# A helical minibinder against a Paracoccaceae histidine kinase

A lone histidine, next to a cysteine, marks a largely helical and hydrophobic site on a signal transduction histidine kinase from Paracoccaceae. The sequence used here may be just one domain of that protein, and the binder has 86 residues. Every structure and every verdict on binding below comes from computation, not experiment.

Target sequence: MTSPTNNIAALLGSRICHDLVSPIGAISNGVELLQMSGDASGPEIELIHESVENANARIRFFRIAFGVASPQQVVGANEVRDILTSLTRNTRMEMDWQSAADHTRADVKLIFLLLQCFEAAMPWGGHITITHSGGTWQVSGTSDRMKIRAELWDALQNKNQNAEISASEVQFLLLPELLAMAGRSLQLEVSETGITARF

Starting design: MYELYKQILPDVYENHKKFAEYYKKGDLASKKAINTYMDEQIKELALIIEILSGYATPEELAPFQEELDKLEAENAELEKKIEAAQ

Folding the sequences together gives this model.
Amino acid sequence: MTSPTNNIAALLGSRICHDLVSPIGAISNGVELLQMSGDASGPEIELIHESVENANARIRFFRIAFGVASPQQVVGANEVRDILTSLTRNTRMEMDWQSAADHTRADVKLIFLLLQCFEAAMPWGGHITITHSGGTWQVSGTSDRMKIRAELWDALQNKNQNAEISASEVQFLLLPELLAMAGRSLQLEVSETGITARF
Amino acid sequence: MYELYKQILPDVYENHKKFAEYYKKGDLASKKAINTYMDEQIKELALIIEILSGYATPEELAPFQEELDKLEAENAELEKKIEAAQ
């Protein structure tokens, strides 16, 4: 018999495969071009380099968002900013991490899950600001155009548990459980031009 | 887990196969660069196993880990050949 844990593992595996296929394929294209030319040139090596960096950026983000966070692990602001900058390079999304402090990996995991929720609502890009003050996290995202599936955002507040979740939306299953385990409540303000979340 | 085994691993094996074929004719600097990038790809696969260890059983991950070990061994042999050619 399958369990809920096995269903999440299948969704997450599908999410990782889907997001990494393109960068891994681009590495293959670069090596193929080197085979055809016989001599390495700047463009072929640069294609391989950029493709490796694109895959690295996504998997580093996923390690924090989905990986296990032990209670004593911390992540520094420079590392968080490097991950987010690499993730959003050459995209229409800007993510502005405004805390200078070290934070527990558990807290950063919650934020990275929430950022994926914002990404799902902002497929055309926009600007996301992340702040921490007085023990409270705030994430504010704005865009000229939002794509908001109300049933997913209701699920974050435990108001709807019947939403169908695809692999690209697995964060909407994980985040509310992890917030509850951390003793945190999520407060949301949702509009046509922006979302603000606090916990 | 089946999707990771059926989608990601074949693409990585194809990359390693193409690099091994290139080894005979590329200059030394290009061989070193590609060997480094293949090592990074292997590290990425190891991170995928780490991520999934919180959600999947060791039995579910074992085939993926076994294939990763094969890739590591193959790339290490190529690295030795590159060092010997210096």

Each candidate carries substitutions in the binder and is compared with the current lead, initially the starting design.

## 1. L4I and Y55A

Leu4, in binder helix 1, rests on target Gly13 and Cys17. Tyr55, in helix 2, covers target Ile8, Ala9, Leu12 and Phe66, and hydrogen-bonds to the Phe66 backbone.

Judged against the current lead, L4I with Y55A is predicted to confer greatly diminished binding. No reliable pose emerges. Alanine probably leaves the hydrophobic patch uncovered, although the altered branching at position 4 may also contribute.

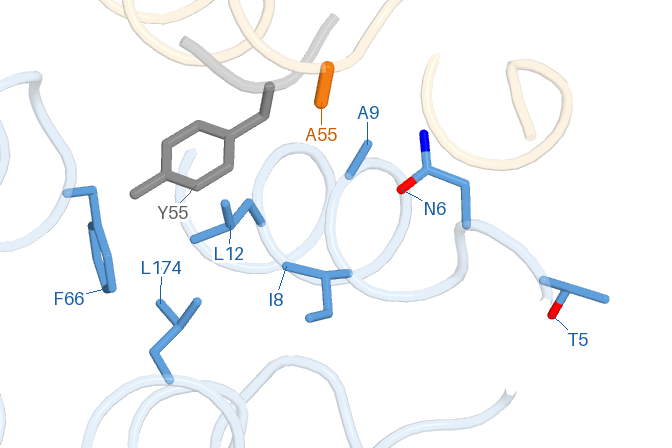
Y55A near target Ile8, Ala9, Leu12 and Phe66, with the old side chain gray, the new one orange and target residues blue. Throughout, dashed lines are the polar contacts of just the one model drawn; some don't hold up in repeat predictions, and the text doesn't count them.

## 2. L4I, K18V and E44K

Leu4 again becomes isoleucine. Lys18, in helix 1, forms a salt bridge with target Glu32 and hydrogen bonds with Ser28 and Gln35. Glu44, in helix 2, meets target Ala55, Asn56 and Ile59.

After these substitutions, the binder is expected to bind far more loosely, and it cannot be placed with confidence. Valine cannot form the salt bridge and Lys44 reverses a charge at the interface, but their effects are not separated.

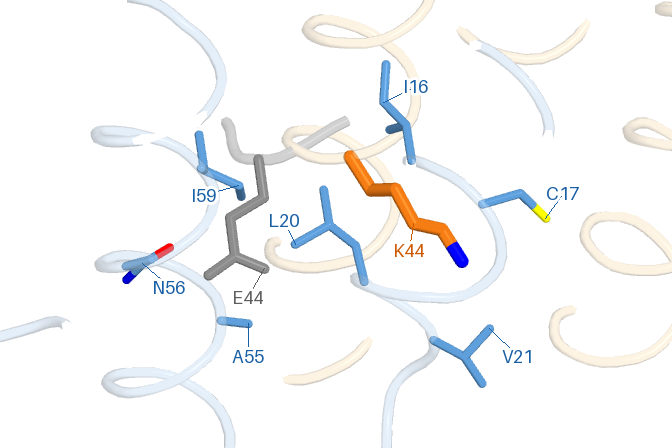
E44K with target residues including Leu20, Ala55, Asn56 and Ile59.

## 3. G54S

Gly54, in helix 2, only grazes target Val68.

For G54S, the prediction is that binding improves. Serine also just brushes Val68, but the whole binder shifts. Its Ile8 leaves target Leu20 and Ile24 for Gly13, while its Asp11 reaches target Cys17 and hydrogen-bonds to Ser22. Local contacts do not explain the gain; replacing a flexible glycine may steady the helix. This candidate becomes the current lead.

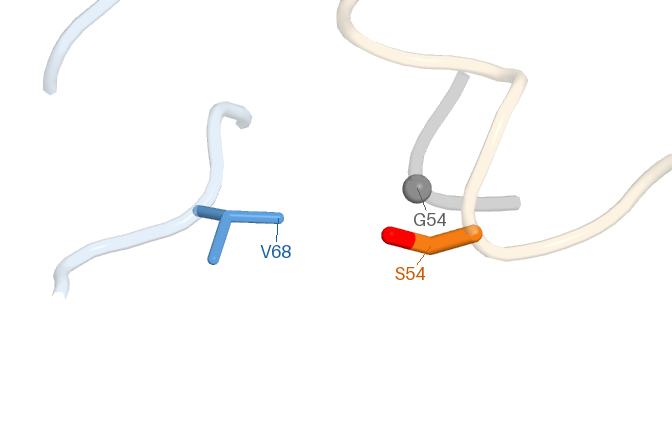
G54S beside target Val68.

## 4. Y22I and Y55M

In the shifted pose, Tyr22 of helix 1 lies against target Val31 and Glu32, with hydrogen bonds to Asn29 and, through its backbone, Gln35. Tyr55 covers target Ile8, Ala9 and Leu12.

Relative to the current lead, Y22I with Y55M confers much weaker predicted binding, with no trustworthy pose. Both replacements are hydrophobic, so the broad rings or their hydroxyl groups may matter at one or both positions.

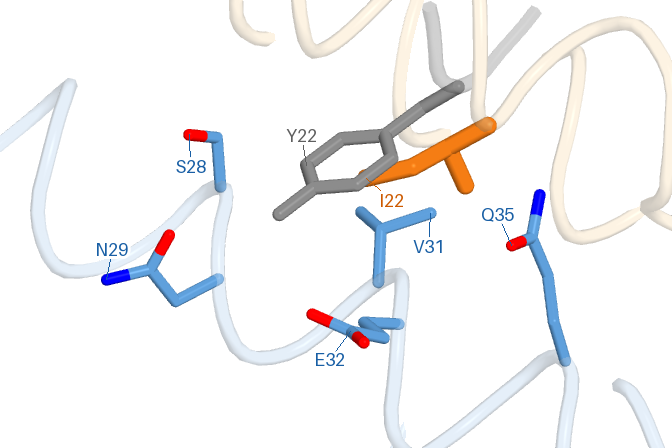
Y22I, laid onto the earlier pose, near target Asn29, Val31, Glu32 and Gln35.

## 5. K18E, F19L and Y22F

All three positions lie in helix 1. Lys18 and Tyr22 hydrogen-bond to target Asn29, and Phe19 sits on target Ile24 and Ser28.

With these substitutions, the modelled binder binds more loosely. Glu18 and Leu19 make no lasting target contact, and Phe22 retains only Gln35. Binder Lys43 gains a hydrogen bond to target Asn56, but Asp11 loses its partners. A smaller side chain at 19, a missing hydroxyl at 22 and an acid near target Glu32 could each loosen this helix.

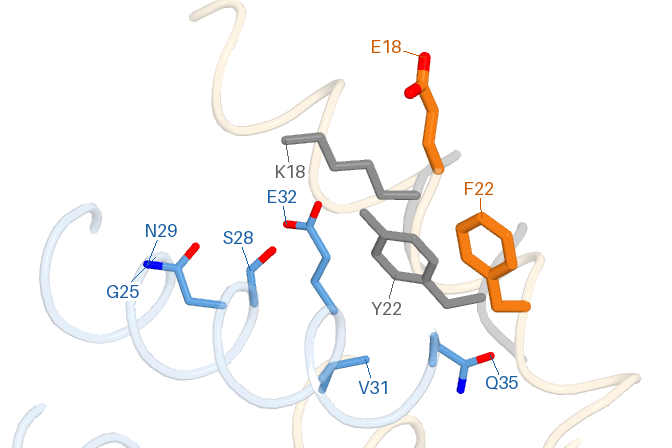
Y22F and K18E near target Ser28, Asn29, Val31, Glu32 and Gln35.

## 6. L4M, K18F and E44A

Leu4 now touches target Ala9, Lys18 bonds to target Asn29, and Glu44 lies against target Leu20 and Ile59.

The computed consequence of this trio is that binding worsens sharply. No dependable pose remains. Phenylalanine cannot supply lysine's hydrogen bond, and alanine lacks glutamate's reach; either loss is a plausible cause, and Met4 is not tested separately.

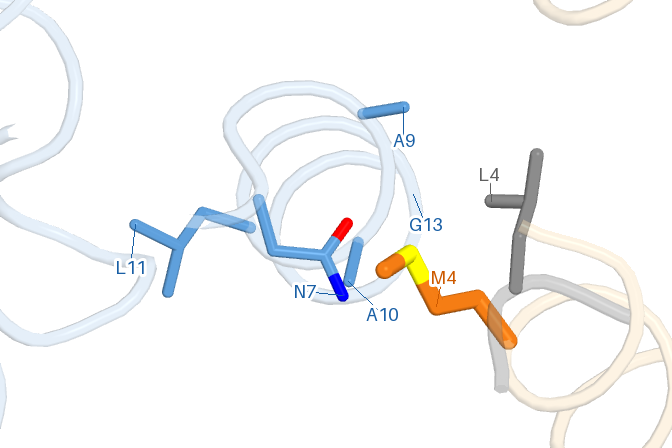
L4M, laid onto the earlier pose, near target Ala9, Ala10 and Gly13.

## 7. K18R, E40Q and L47V

Lys18 bonds to target Asn29. In helix 2, Glu40 contacts target Ile24 and Ala55, and Leu47 contacts target Ile59 and Arg63.

Set against the current lead, these substitutions are predicted to confer diminished binding. The binder moves: Arg18 forms a salt bridge with target Glu32, Gln40 meets target Val52, and Val47 keeps leucine's partners. Binder Ile8 and Asp11 lose the contacts they gained with G54S. The new salt bridge apparently does not offset the other changes.

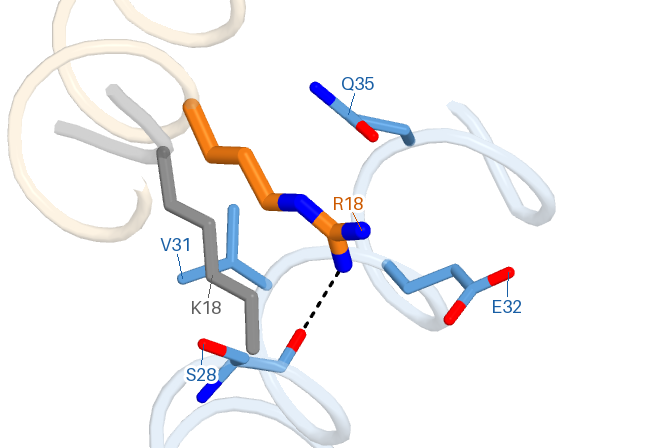
K18R near target Ser28, Val31, Glu32 and Gln35, with the old binder laid onto the new pose.

## 8. Y23R

Tyr23, in helix 1, has no consistent contact with the target.

After Y23R, the binder is expected to bind much more loosely. Arginine makes no lasting contact either, yet the pose changes. Binder Glu3 bonds to target Ser14 and Ile8 returns to target Leu20, as in the starting design, while Asp11 loses target Cys17 and Ser22. The effect seems indirect, and contacts at position 23 cannot explain it.

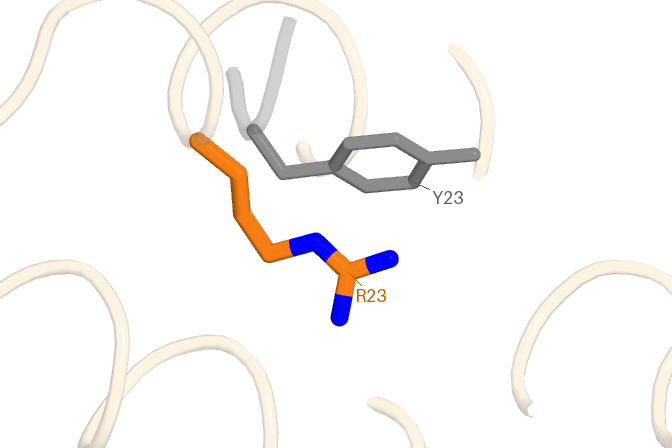
Y23R, with the old binder laid onto the new pose and no target residue close enough to draw.

## 9. I34V and K43I

Both positions belong to helix 2. Ile34 rests on target Val31, and Lys43 lightly touches target Asn56 and Ile59.

Here the prediction is that binding worsens greatly. In a shifted pose, Val34 only skims target Leu34 and Ile45, Ile43 has no regular partner, and Asp11 again loses its contacts. Both new side chains are shorter and may fall short of the target surface.

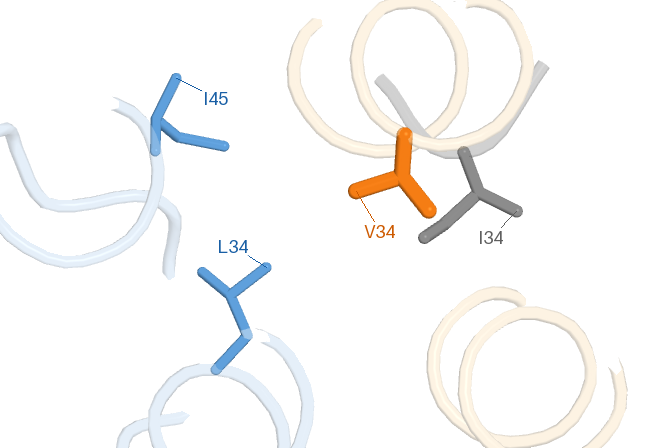
I34V near target Leu34 and Ile45, with the old binder laid onto the new pose.

## 10. Y22H, L47G and E50D

Tyr22 engages target Asn29, Val31, Glu32 and Gln35. Leu47 lies on target Ile59 and Arg63, and Glu50, also in helix 2, forms a salt bridge with that arginine.

Compared with the current lead, this candidate shows greatly diminished predicted binding and no credible pose. Glycine removes a hydrophobic side chain and tends to destabilize helices, aspartate shortens the reach toward Arg63, and histidine offers a smaller ring. Any of these could be responsible.

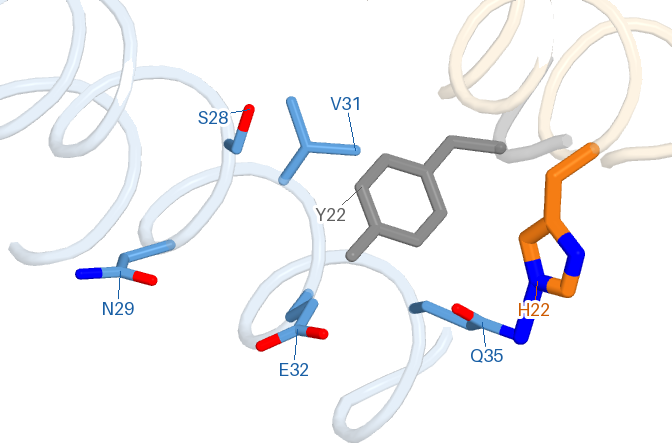
Y22H near target Asn29, Val31, Glu32 and Gln35.

## 11. N15E, G26S and Y55I

Asn15, in helix 1, hydrogen-bonds to the backbone of target Val21. Gly26, in a loop, grazes target Gln35, and Tyr55 covers target Ile8, Ala9 and Leu12.

So altered, the binder is expected to bind far more loosely, and its placement is uncertain. Glutamate lacks asparagine's hydrogen-bond donor, serine may constrain the loop, and isoleucine probably covers less surface than tyrosine.

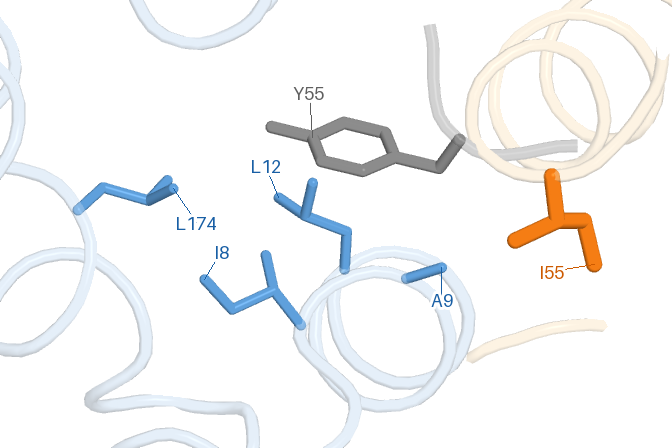
Y55I, laid onto the earlier pose, near target Ile8, Ala9, Leu12 and Leu174.

## 12. N15W, L47I and I51S

Asn15 bonds to the backbone of target Val21, and Leu47 contacts target Ile59 and Arg63. Ile51, in helix 2, nestles against target Ile16 and Phe66.

The modelled result is that binding worsens steeply, without a convincing pose. Tryptophan may be too bulky for a close approach to the target backbone, while serine puts a small polar group against hydrophobic partners.

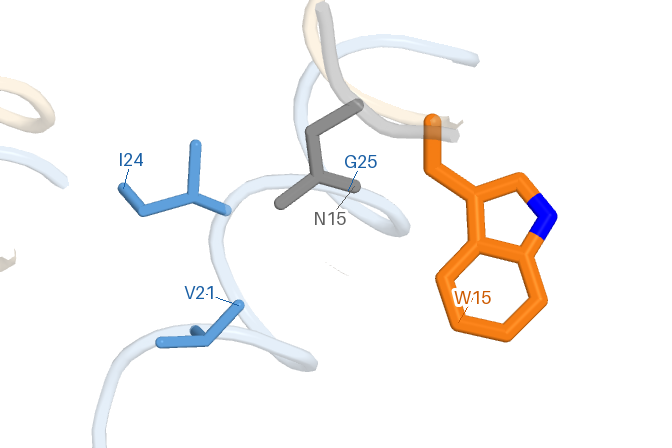
N15W, laid onto the earlier pose, near target Val21, Ile24 and Gly25.

## 13. Y23R and Q41R

Tyr23 has no stable target partner, and Gln41, in helix 2, just reaches target Val21.

Judged against the current lead, Y23R with Q41R is predicted to confer improved binding. Arg23 still makes no lasting contact, but Arg41 lies against target Ile24. Binder Lys18 gains a salt bridge to target Glu32, Phe19 meets target Val31 and Tyr22 settles on target Gln35, although Asp11 and Asn15 lose hydrogen bonds.

Because Y23R alone fares poorly, Q41R makes the difference in this pairing, perhaps through the long aliphatic stem of arginine. Its effect without Arg23 is unknown. Both substitutions pass into the current lead.

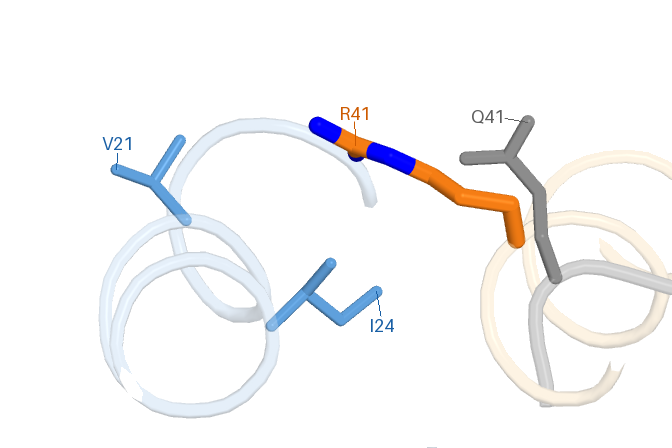
Q41R beside target Val21 and Ile24.

## 14. K25N, K31L and M38A

Lys25, in helix 1, and Lys31 and Met38, in helix 2, all lack persistent contact with the target.

After these substitutions, the binder is expected to bind more tightly. The new residues make no lasting contact either. Elsewhere, Asn15 gains a hydrogen bond to target Ser28 and Leu52 meets target Gly13, while Arg41 leaves target Ile24. The contacts do not reveal which substitution helps; a subtle change in how the binder's helices sit together is possible. All three are carried forward.

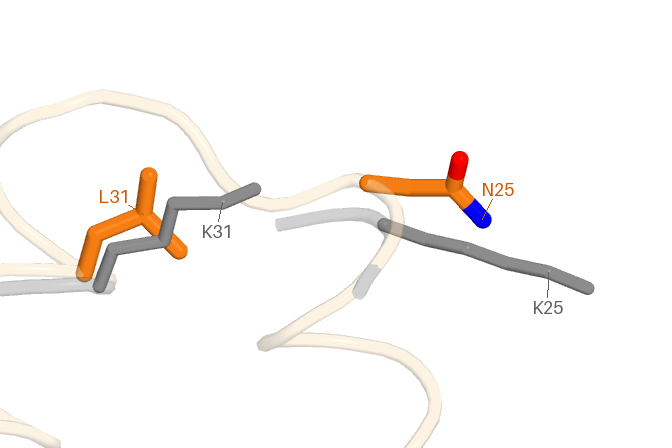
K25N and K31L, with no target residue close enough to draw.

## 15. K18Q and E40K

Lys18 forms a salt bridge with target Glu32, and Glu40 lies against target Ile27 and Val52.

The computed consequence of K18Q with E40K is that binding worsens greatly, leaving no well-defined pose. Neutral glutamine cannot keep the salt bridge, and the charge reversal at 40 may disturb its surroundings, including the binder's own Arg41 and Lys43.

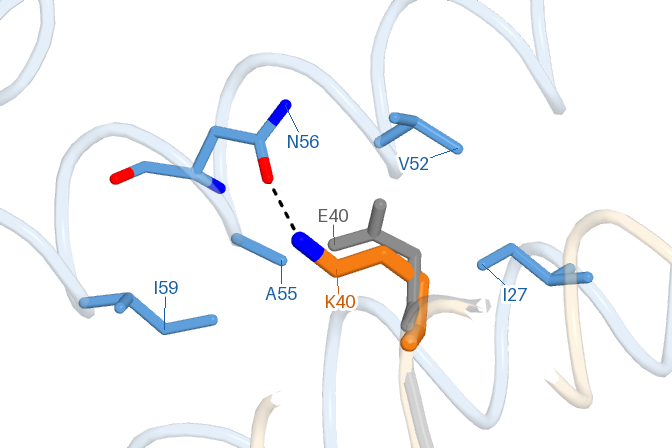
E40K near target Ile27, Val52, Ala55, Asn56 and Ile59.

## The final design and what the target favors

Candidate 14 is the best overall, carrying Y23R, K25N, K31L, M38A, Q41R and G54S. Its interface is modelled with confidence, and its predicted binding is far better than that of the starting design.

Final design: MYELYKQILPDVYENHKKFAEYRKNGDLASLKAINTYADERIKELALIIEILSSYATPEELAPFQEELDKLEAENAELEKKIEAAQ

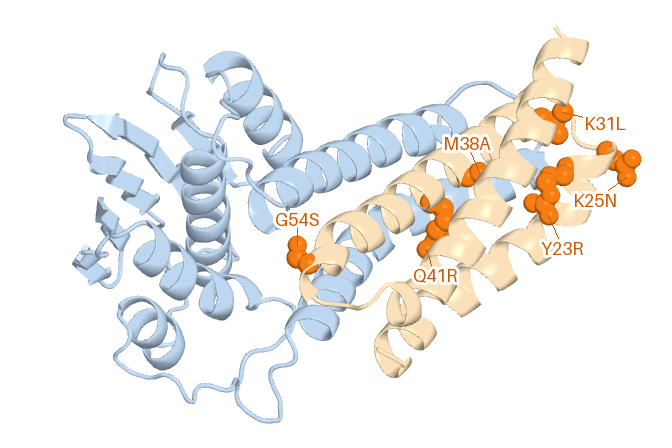
The whole final complex, with the target pale blue, the binder pale orange and the side chains that differ from the start as orange spheres.

The predictions favor a hydrophobic face on binder helix 2. Leu47, Ile48, Ile51 and Leu52 together cover target Leu12, Ile16, Ile59, Phe62 and Phe66. Aromatic rings extend the interface: Tyr55 on target Ile8, Ala9 and Leu12, Tyr37 on target Ile24 and Ile27, Phe19 on target Val31, and Tyr22 on target Gln35. Binder Leu4 and Ile8 add nonpolar contact with target Gly13 and Cys17.

Around this core, the models favor matched polar partners. Binder Lys18 and Glu50 form salt bridges with target Glu32 and Arg63, while binder Gln7, Asn15 and Lys43 hydrogen-bond to target Ser14, Ser28 and Asn56, respectively. The glutamates at binder positions 40 and 44 supply reach toward hydrophobic target residues.

The predictions disfavor shrinking the hydrophobic side chains, replacing the tyrosines at 22 and 55, adding bulk at 15, and altering the charges at 18, 40 and 44. These warnings come from combined substitutions, so none is established singly. The favored changes all lie at the edge of the interface or outside it, and even there, as Y23R shows, the predicted effect can be large and depend on the accompanying substitutions.